# Side-chain replacements in a minibinder against a thioredoxin-like protein

The binder covered a surface of loops, helical residues and a short strand on a thioredoxin-like fold domain-containing protein from Betaproteobacteria. This surface combined aromatic and aliphatic side chains with basic residues and exposed backbone. All structures and binding effects described here were calculated, and none was measured.

Target sequence: MTTATATPNESRPKASALPLPSSLKTAASGAAGRGQPLVVMTTLDGCPYCEVVRNNYLLPMLRAGEIEAVQIDVLDKRRNLQNFEGELVSPADQARAWKARFTPTVLFFDAQGREVAERLVGIGLPDFYGAYLDARLKEARARLR

Starting minibinder, 77 residues: NKYLSEEQLEELEEAIKELFEEQEPEEVYEDEDENGDPILVFRFGDEILYYNPKTRMLVRVNAKGKILNPMHFPLKQ

This is the structural model for those sequences.
């Protein structure tokens, strides 16, 4: 029997997501107004290391008001996203344009869409991810000032 | 590869070259694990990159056999 028998029984917890942006320009301008880079995480359903970065680092920091962060799904061709050039693109196309299709990738932008710290590609050595992130945030904040 | 189209394989290869700053792998081949699940192998000197199309996981292994920097890469459906 292969018929879908109903809405899947969602026994798995609903993942807490970072905000899904409608406009990168607006999100980054808002972040810059608070002296922060816009942190963008590329993500993919079924990516365990995306869950590590999101749940152990970015979400707690966002909820504490320490960063400004959003996510984009690298396979999402259905949503419209205003990019830094003002064009409407899909999140998938934007991730491709950034060459940021490996997940998780974490990028750091100023209000003009320039990367103000070296992006983090993959999880690296997991015990050190917090240190990688802290260093990038410090670099990005300094370049905004 | 019975699990990847030619287009999917080309896309994966291009993305992996981006990770290795446009270096070409010395060897690219398909293999299977003990359960018959496919793996793709990319050799870069002493380092090996393994890609599992079922899980979409990419794992880099250095010359000492240490697993480095696991990540995921999506394939077009």
């Amino acid at each position: 029997m292969t018929t879908a028998t109903a809405t899947p029984n969602e026994s798995r917890p609903k993942a807490s997501a970072l905000p899904l942006p409608s406009s990168l320009k607006t999100a980054a301008s808002g972040a810059a107004g608070r002296g922060q880079p816009l942190v963008v995480m590329t993500t993919l359903d079924g990516c365990p290391y995306c869950e590590v970065v999101r749940n152990n680092y970015l979400l707690p920091m966002l909820r504490a008001g320490e960063i400004e962060a959003v996510q984009i799904d690298v396979l999402d061709k259905r949503r419209n996203l205003q990019n830094f050039e003002g064009e409407l693109v899909s999140p998938a196309d934007q991730a491709r344009a950034w060459k940021a299709r490996f997940t998780p990738t974490v990028l750091f932008f100023d209000a003009q869409g320039r990367e103000v710290a070296e992006r983090l590609v993959g999880i690296g050595l997991p015990d050190f991810y917090g240190a990688y992130l802290d260093a990038r945030l410090k670099e990005a904040r300094a370049r905004l000032r | 590869n019975k699990y990847l189209s030619e287009e999917q394989l080309e896309e994966l290869e291009e993305a992996i070259k981006e990770l290795f700053e446009e270096q070409e792998p010395e060897e690219v081949y398909e293999d299977e694990d003990e359960n018959g699940d496919p793996i793709l192998v990319f050799r870069f000197g002493d380092e090996i990159l393994y890609y599992n199309p079922k899980t979409r996981m990419l794992v880099r292994v250095n010359a000492k056999g240490k697993i480095l920097n696991p990540m995921h890469f999506p394939l077009k459906q």

Each candidate was made from the working design, the best so far, and compared with it. All replacements were in the binder.

## L19I, N69G and H72F

The candidate with L19I, N69G and H72F was predicted to bind far more weakly. Previously, helix residue L19 had rested on target F102, N69 had hydrogen-bonded to the backbone of target V121, I123 and G124, and H72 had lain against target C47 and P48. Glycine removed the side chain at 69, but no reliable complex emerged, so the cause remained open.

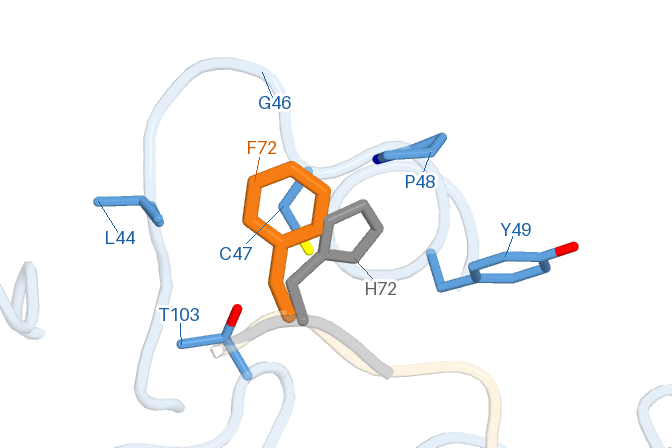
H72F near target C47, P48, Y49 and T103, with the old side chain gray, the new one orange and target residues blue. Dashes in these pictures mark polar contacts in a single prediction; some don't hold up in repeat predictions, and the text doesn't count them.

## A15M, N69Q and P70I

Together, A15M, N69Q and P70I were predicted to improve binding, and they entered the working design. In the first helix, M15 reached target K99 while keeping alanine's contact with F102. In the fifth strand, Q69 retained only the hydrogen bond to target V121. I70 still touched target Y49 and gained a backbone hydrogen bond with I123. Proline lacks an amide hydrogen, so its removal plausibly improved strand pairing, although that effect was not isolated.

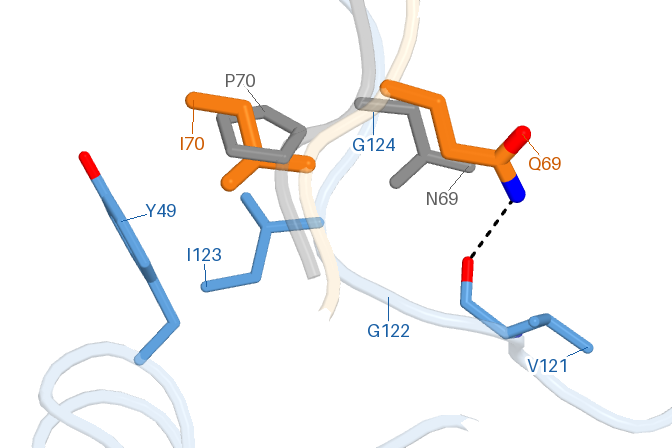
N69Q and P70I beside target Y49 and V121 to G124.

## E11D

E11D alone was predicted to be advantageous and was carried forward. This helix position formed salt bridges with target R96 and R101 both before and after, so the contacts did not explain the gain. The shorter aspartate may have lost less freedom on binding.

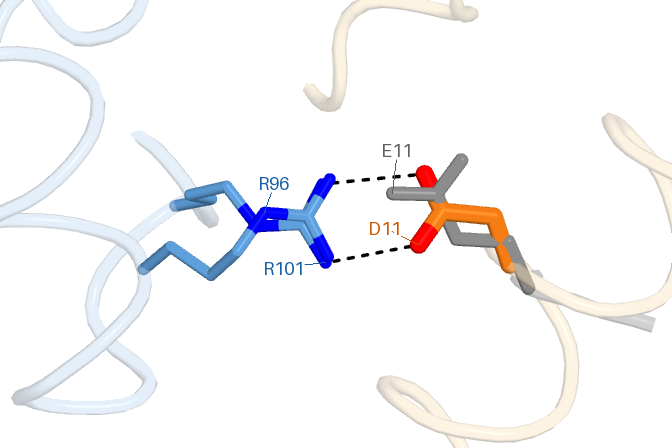
E11D with target R96 and R101.

## L58F and F73K

The calculation strongly disfavored L58F with F73K. L58, in the fourth strand, and F73, in a loop, had both leaned on target F102, and F73 also on R101. The new complex could not be modelled dependably. Lysine beside an arginine, or crowding by the larger residue at 58, could have been responsible.

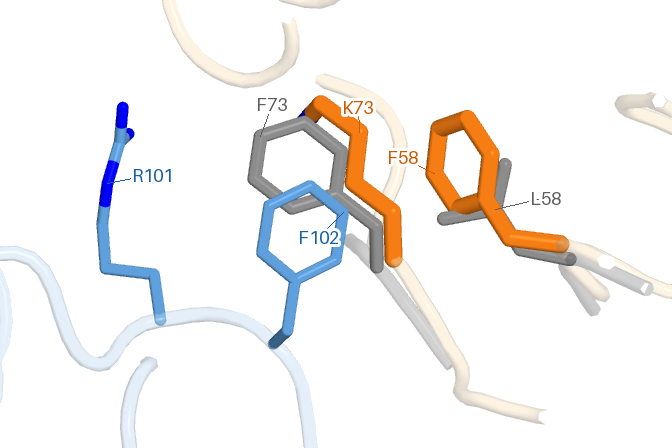
F73K and L58F near target R101 and F102.

## M71N and P74W

With M71N and P74W, the design was expected to be a much weaker binder. N71 still met target F102 and added a hydrogen bond to the G122 backbone, but offered less nonpolar surface than methionine. In the loop, W74 kept proline's contacts with target L44 and L75 but not V74. Binder M15 and E18 also lost interactions with target K99, suggesting a wider shift.

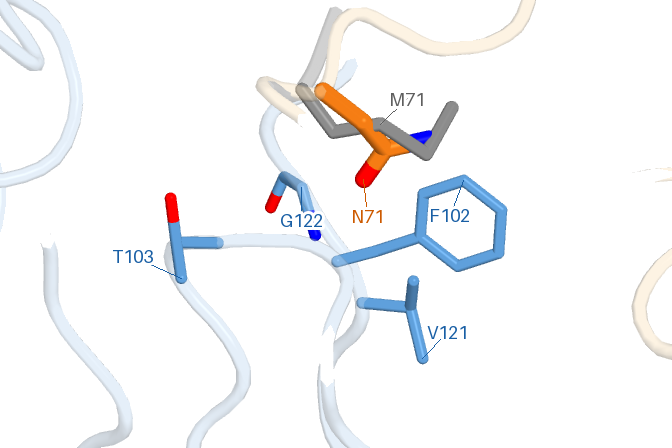
M71N among target F102, T103, V121 and G122.

## I70M and K76E

I70M and K76E were predicted to be tolerated, with little net change, and were not kept. M70 reproduced isoleucine's contacts with target Y49 and I123. Binder K76 had sat near the like charge of target R96, whereas E76 formed salt bridges with target K77, R96 and R101. The contacts left the lack of benefit unexplained.

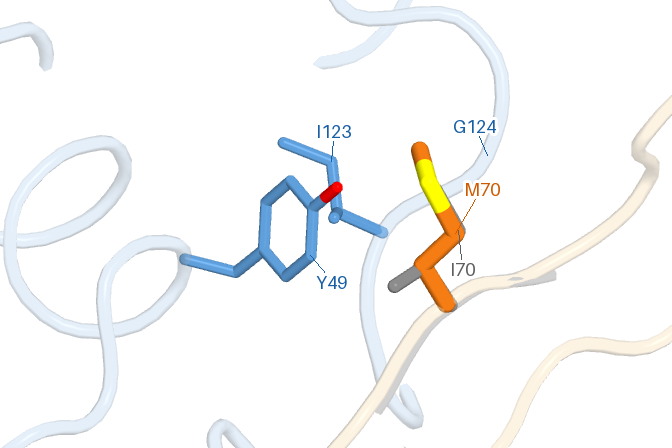
I70M beside target Y49, I123 and G124.

## D11I, I70M and K76Y

Combining D11I, I70M and K76Y was predicted to be severely damaging. I11 gave up the salt bridges to target R96 and R101, and Y76 only grazed target L75. Because M70 kept its contacts and had appeared in a tolerated candidate, the missing acid was a likely contributor.

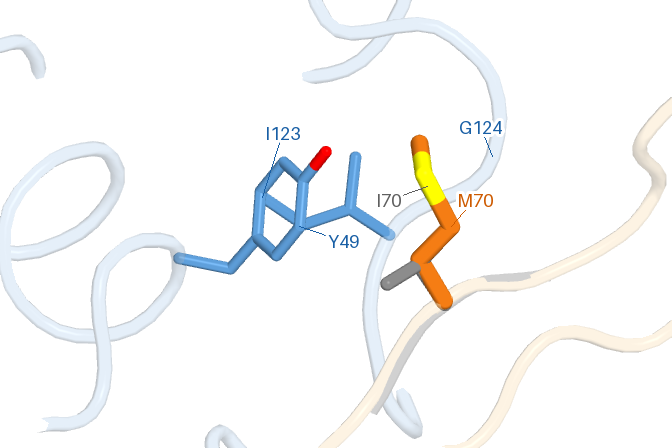
I70M with target Y49, I123 and G124.

## L68N

L68N left predicted binding essentially unchanged and was not adopted. At this fifth-strand position, leucine and asparagine both merely brushed target I123, G124 and L125, which probably explained why polarity mattered little.

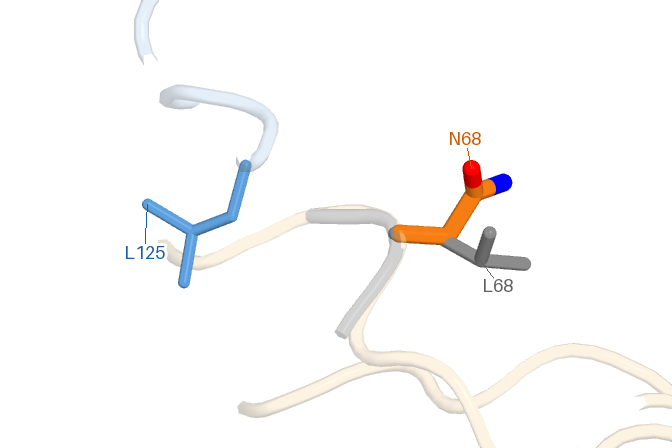
L68N near target L125.

## L19Y, L68V and I70T

The set L19Y, L68V and I70T was predicted to impair binding greatly. Y19 kept target F102 and reached V121, V68 remained peripheral, and T70 preserved the interactions with target Y49 and I123. The contacts gave no clear cause, though both Y19 and T70 brought hydroxyls to nonpolar surfaces.

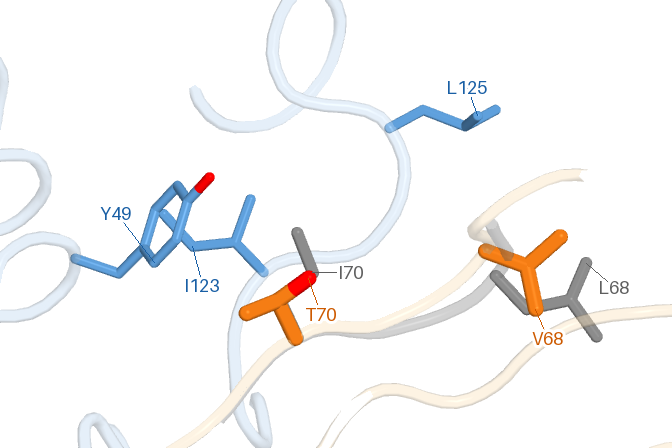
I70T and L68V near target Y49, I123 and L125.

## M71F and F73L

M71F with F73L was heavily disfavored by the calculation, and no trustworthy binding arrangement was found. The original residues had both contacted target F102, with F73 also against R101. Since the replacements were hydrophobic too, shape probably mattered here.

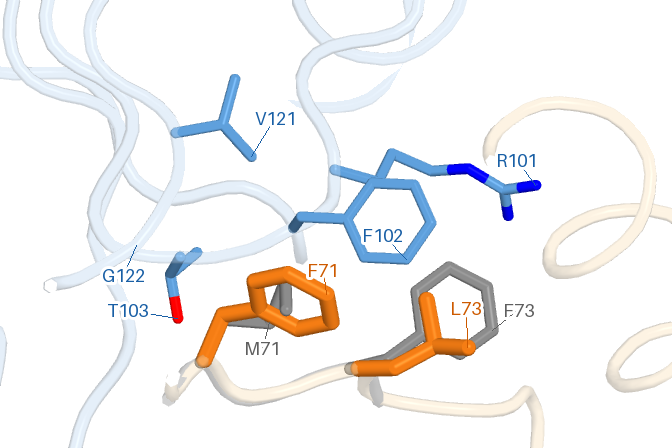
M71F and F73L near target R101, F102, T103, V121 and G122.

## M15I and I70Q

A far weaker binder was expected from M15I and I70Q. The shorter, branched I15 touched target F102 but no longer K99 or R101. Q70 kept isoleucine's contacts and added hydrogen bonds to target Y49 and the G124 backbone, which apparently did not offset the other changes.

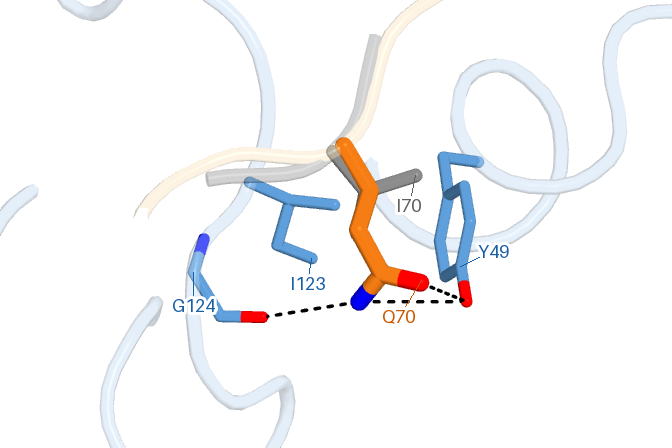
I70Q beside target Y49, I123 and G124.

## D11N, R56E and Q69M

D11N, R56E and Q69M were jointly predicted to impair binding. Neutral N11 lost the pairing with target R96 and R101. In the fourth strand, E56 lost arginine's contacts with target L44 and the D45 backbone. M69 lay against target V121 and G122, without glutamine's hydrogen bond. Any of these polar losses could have contributed.

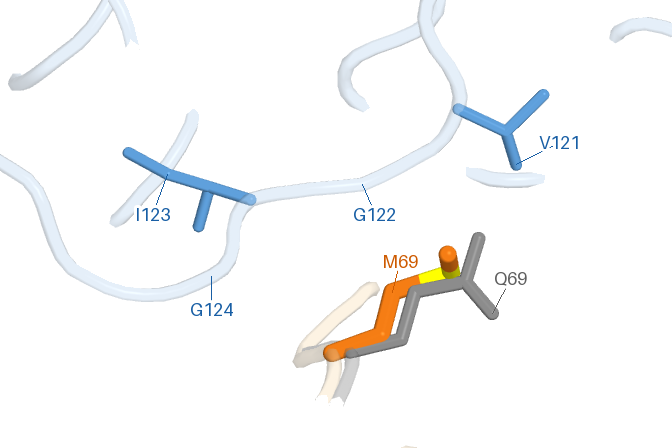
Q69M along target V121 to G124.

## H72Y and P74A

The candidate carrying H72Y and P74A was predicted to bind more tightly and became the working design. Y72 kept histidine's contacts with target C47 and P48 and its backbone hydrogen bond with T103, while also reaching Y49. A74 retained target L44 and L75 but not V74, and binder R56 lost its target contacts. Added aromatic packing was a plausible source of the gain, but neither replacement was tested alone.

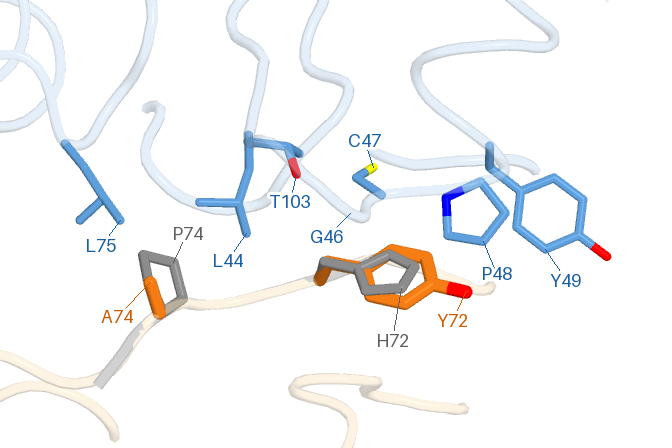
H72Y and P74A near target L44, C47, P48, Y49, L75 and T103.

## D11V, I70A and K76V

A large loss of binding was predicted for D11V, I70A and K76V. Both valines only skimmed target R101, and the salt bridges from position 11 disappeared. A70 still met target Y49 and paired with I123, but with a much smaller side chain. The result again suggested that the arginines needed an acidic partner.

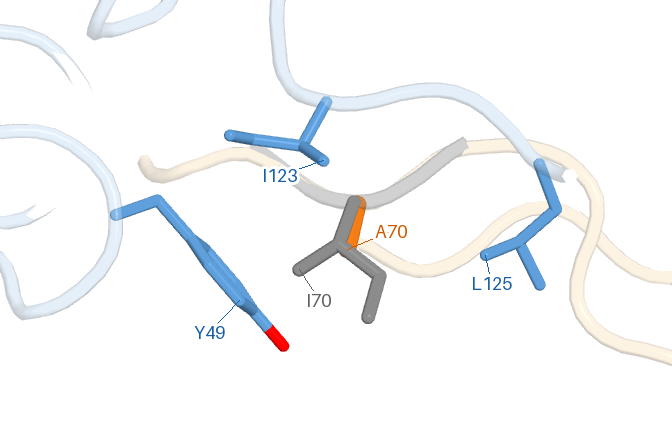
I70A near target Y49, I123 and L125.

## V61K and I67V

The calculation was largely indifferent to V61K and I67V, which were not retained. Position 61, in the fourth strand, had no persistent target contact with either residue, and loop position 67 stayed at the fringe of target L125.

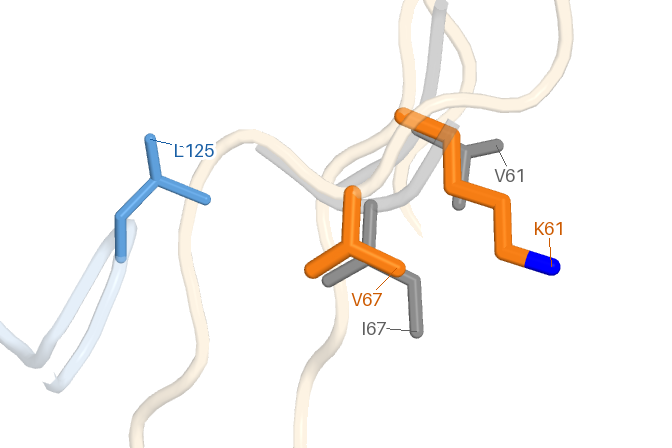
I67V and V61K with target L125.

## I16W, E18D and I70W

I16W, E18D and I70W were predicted to be damaging. In the helix, W16 lost a marginal contact with target F102, and D18 touched K99 and F102 but lacked glutamate's salt bridge to K99. W70 preserved the interactions with target Y49 and I123. Binder D11 lost target R96, and M15 lost K99 and R101, suggesting that the helix had shifted.

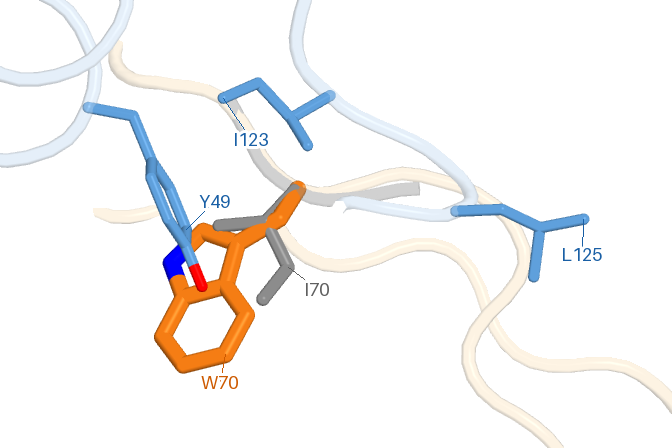
I70W beside target Y49, I123 and L125.

## The final design

The best design carried E11D, A15M, N69Q, P70I, H72Y and P74A. It was predicted to bind far more tightly than the starting design, with a confidently modelled interface.

Final sequence: NKYLSEEQLEDLEEMIKELFEEQEPEEVYEDEDENGDPILVFRFGDEILYYNPKTRMLVRVNAKGKILQIMYFALKQ

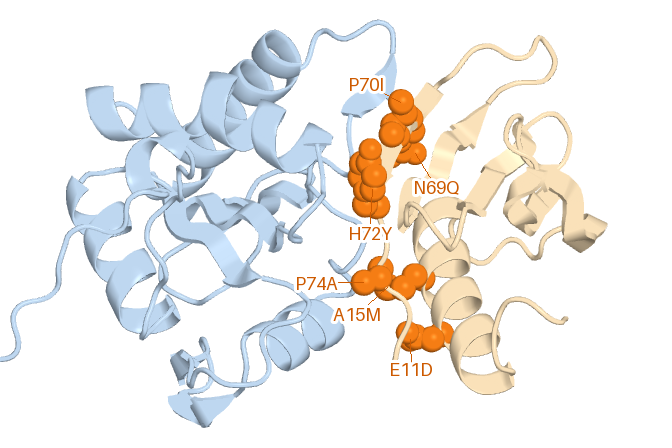
The final complex, with the target pale blue, the binder pale orange and side chains differing from the start as orange spheres.

## What the predictions favored

The predictions favored a nonpolar cluster around target F102, formed by binder M15, L19, L58, M71 and F73. They also favored acids facing the basic patch: aspartate at 11 for target R96 and R101, and glutamate at 18 for K99. Along the binder strand, the preferred combination had Q69 hydrogen-bonded to target V121, isoleucine or methionine at 70 against Y49, and tyrosine at 72 over C47, P48 and Y49. The backbones at 70 and 72 paired with target I123 and T103, and a small residue at 74 sufficed beside L44 and L75.

The changes to avoid were removing the charge at 11, further reshaping the F102 cluster, and placing small, polar or very bulky residues at 70, although all were tested only in combinations. Replacements at binder positions 61, 67 and 68, and an acid at 76, offered no predicted gain.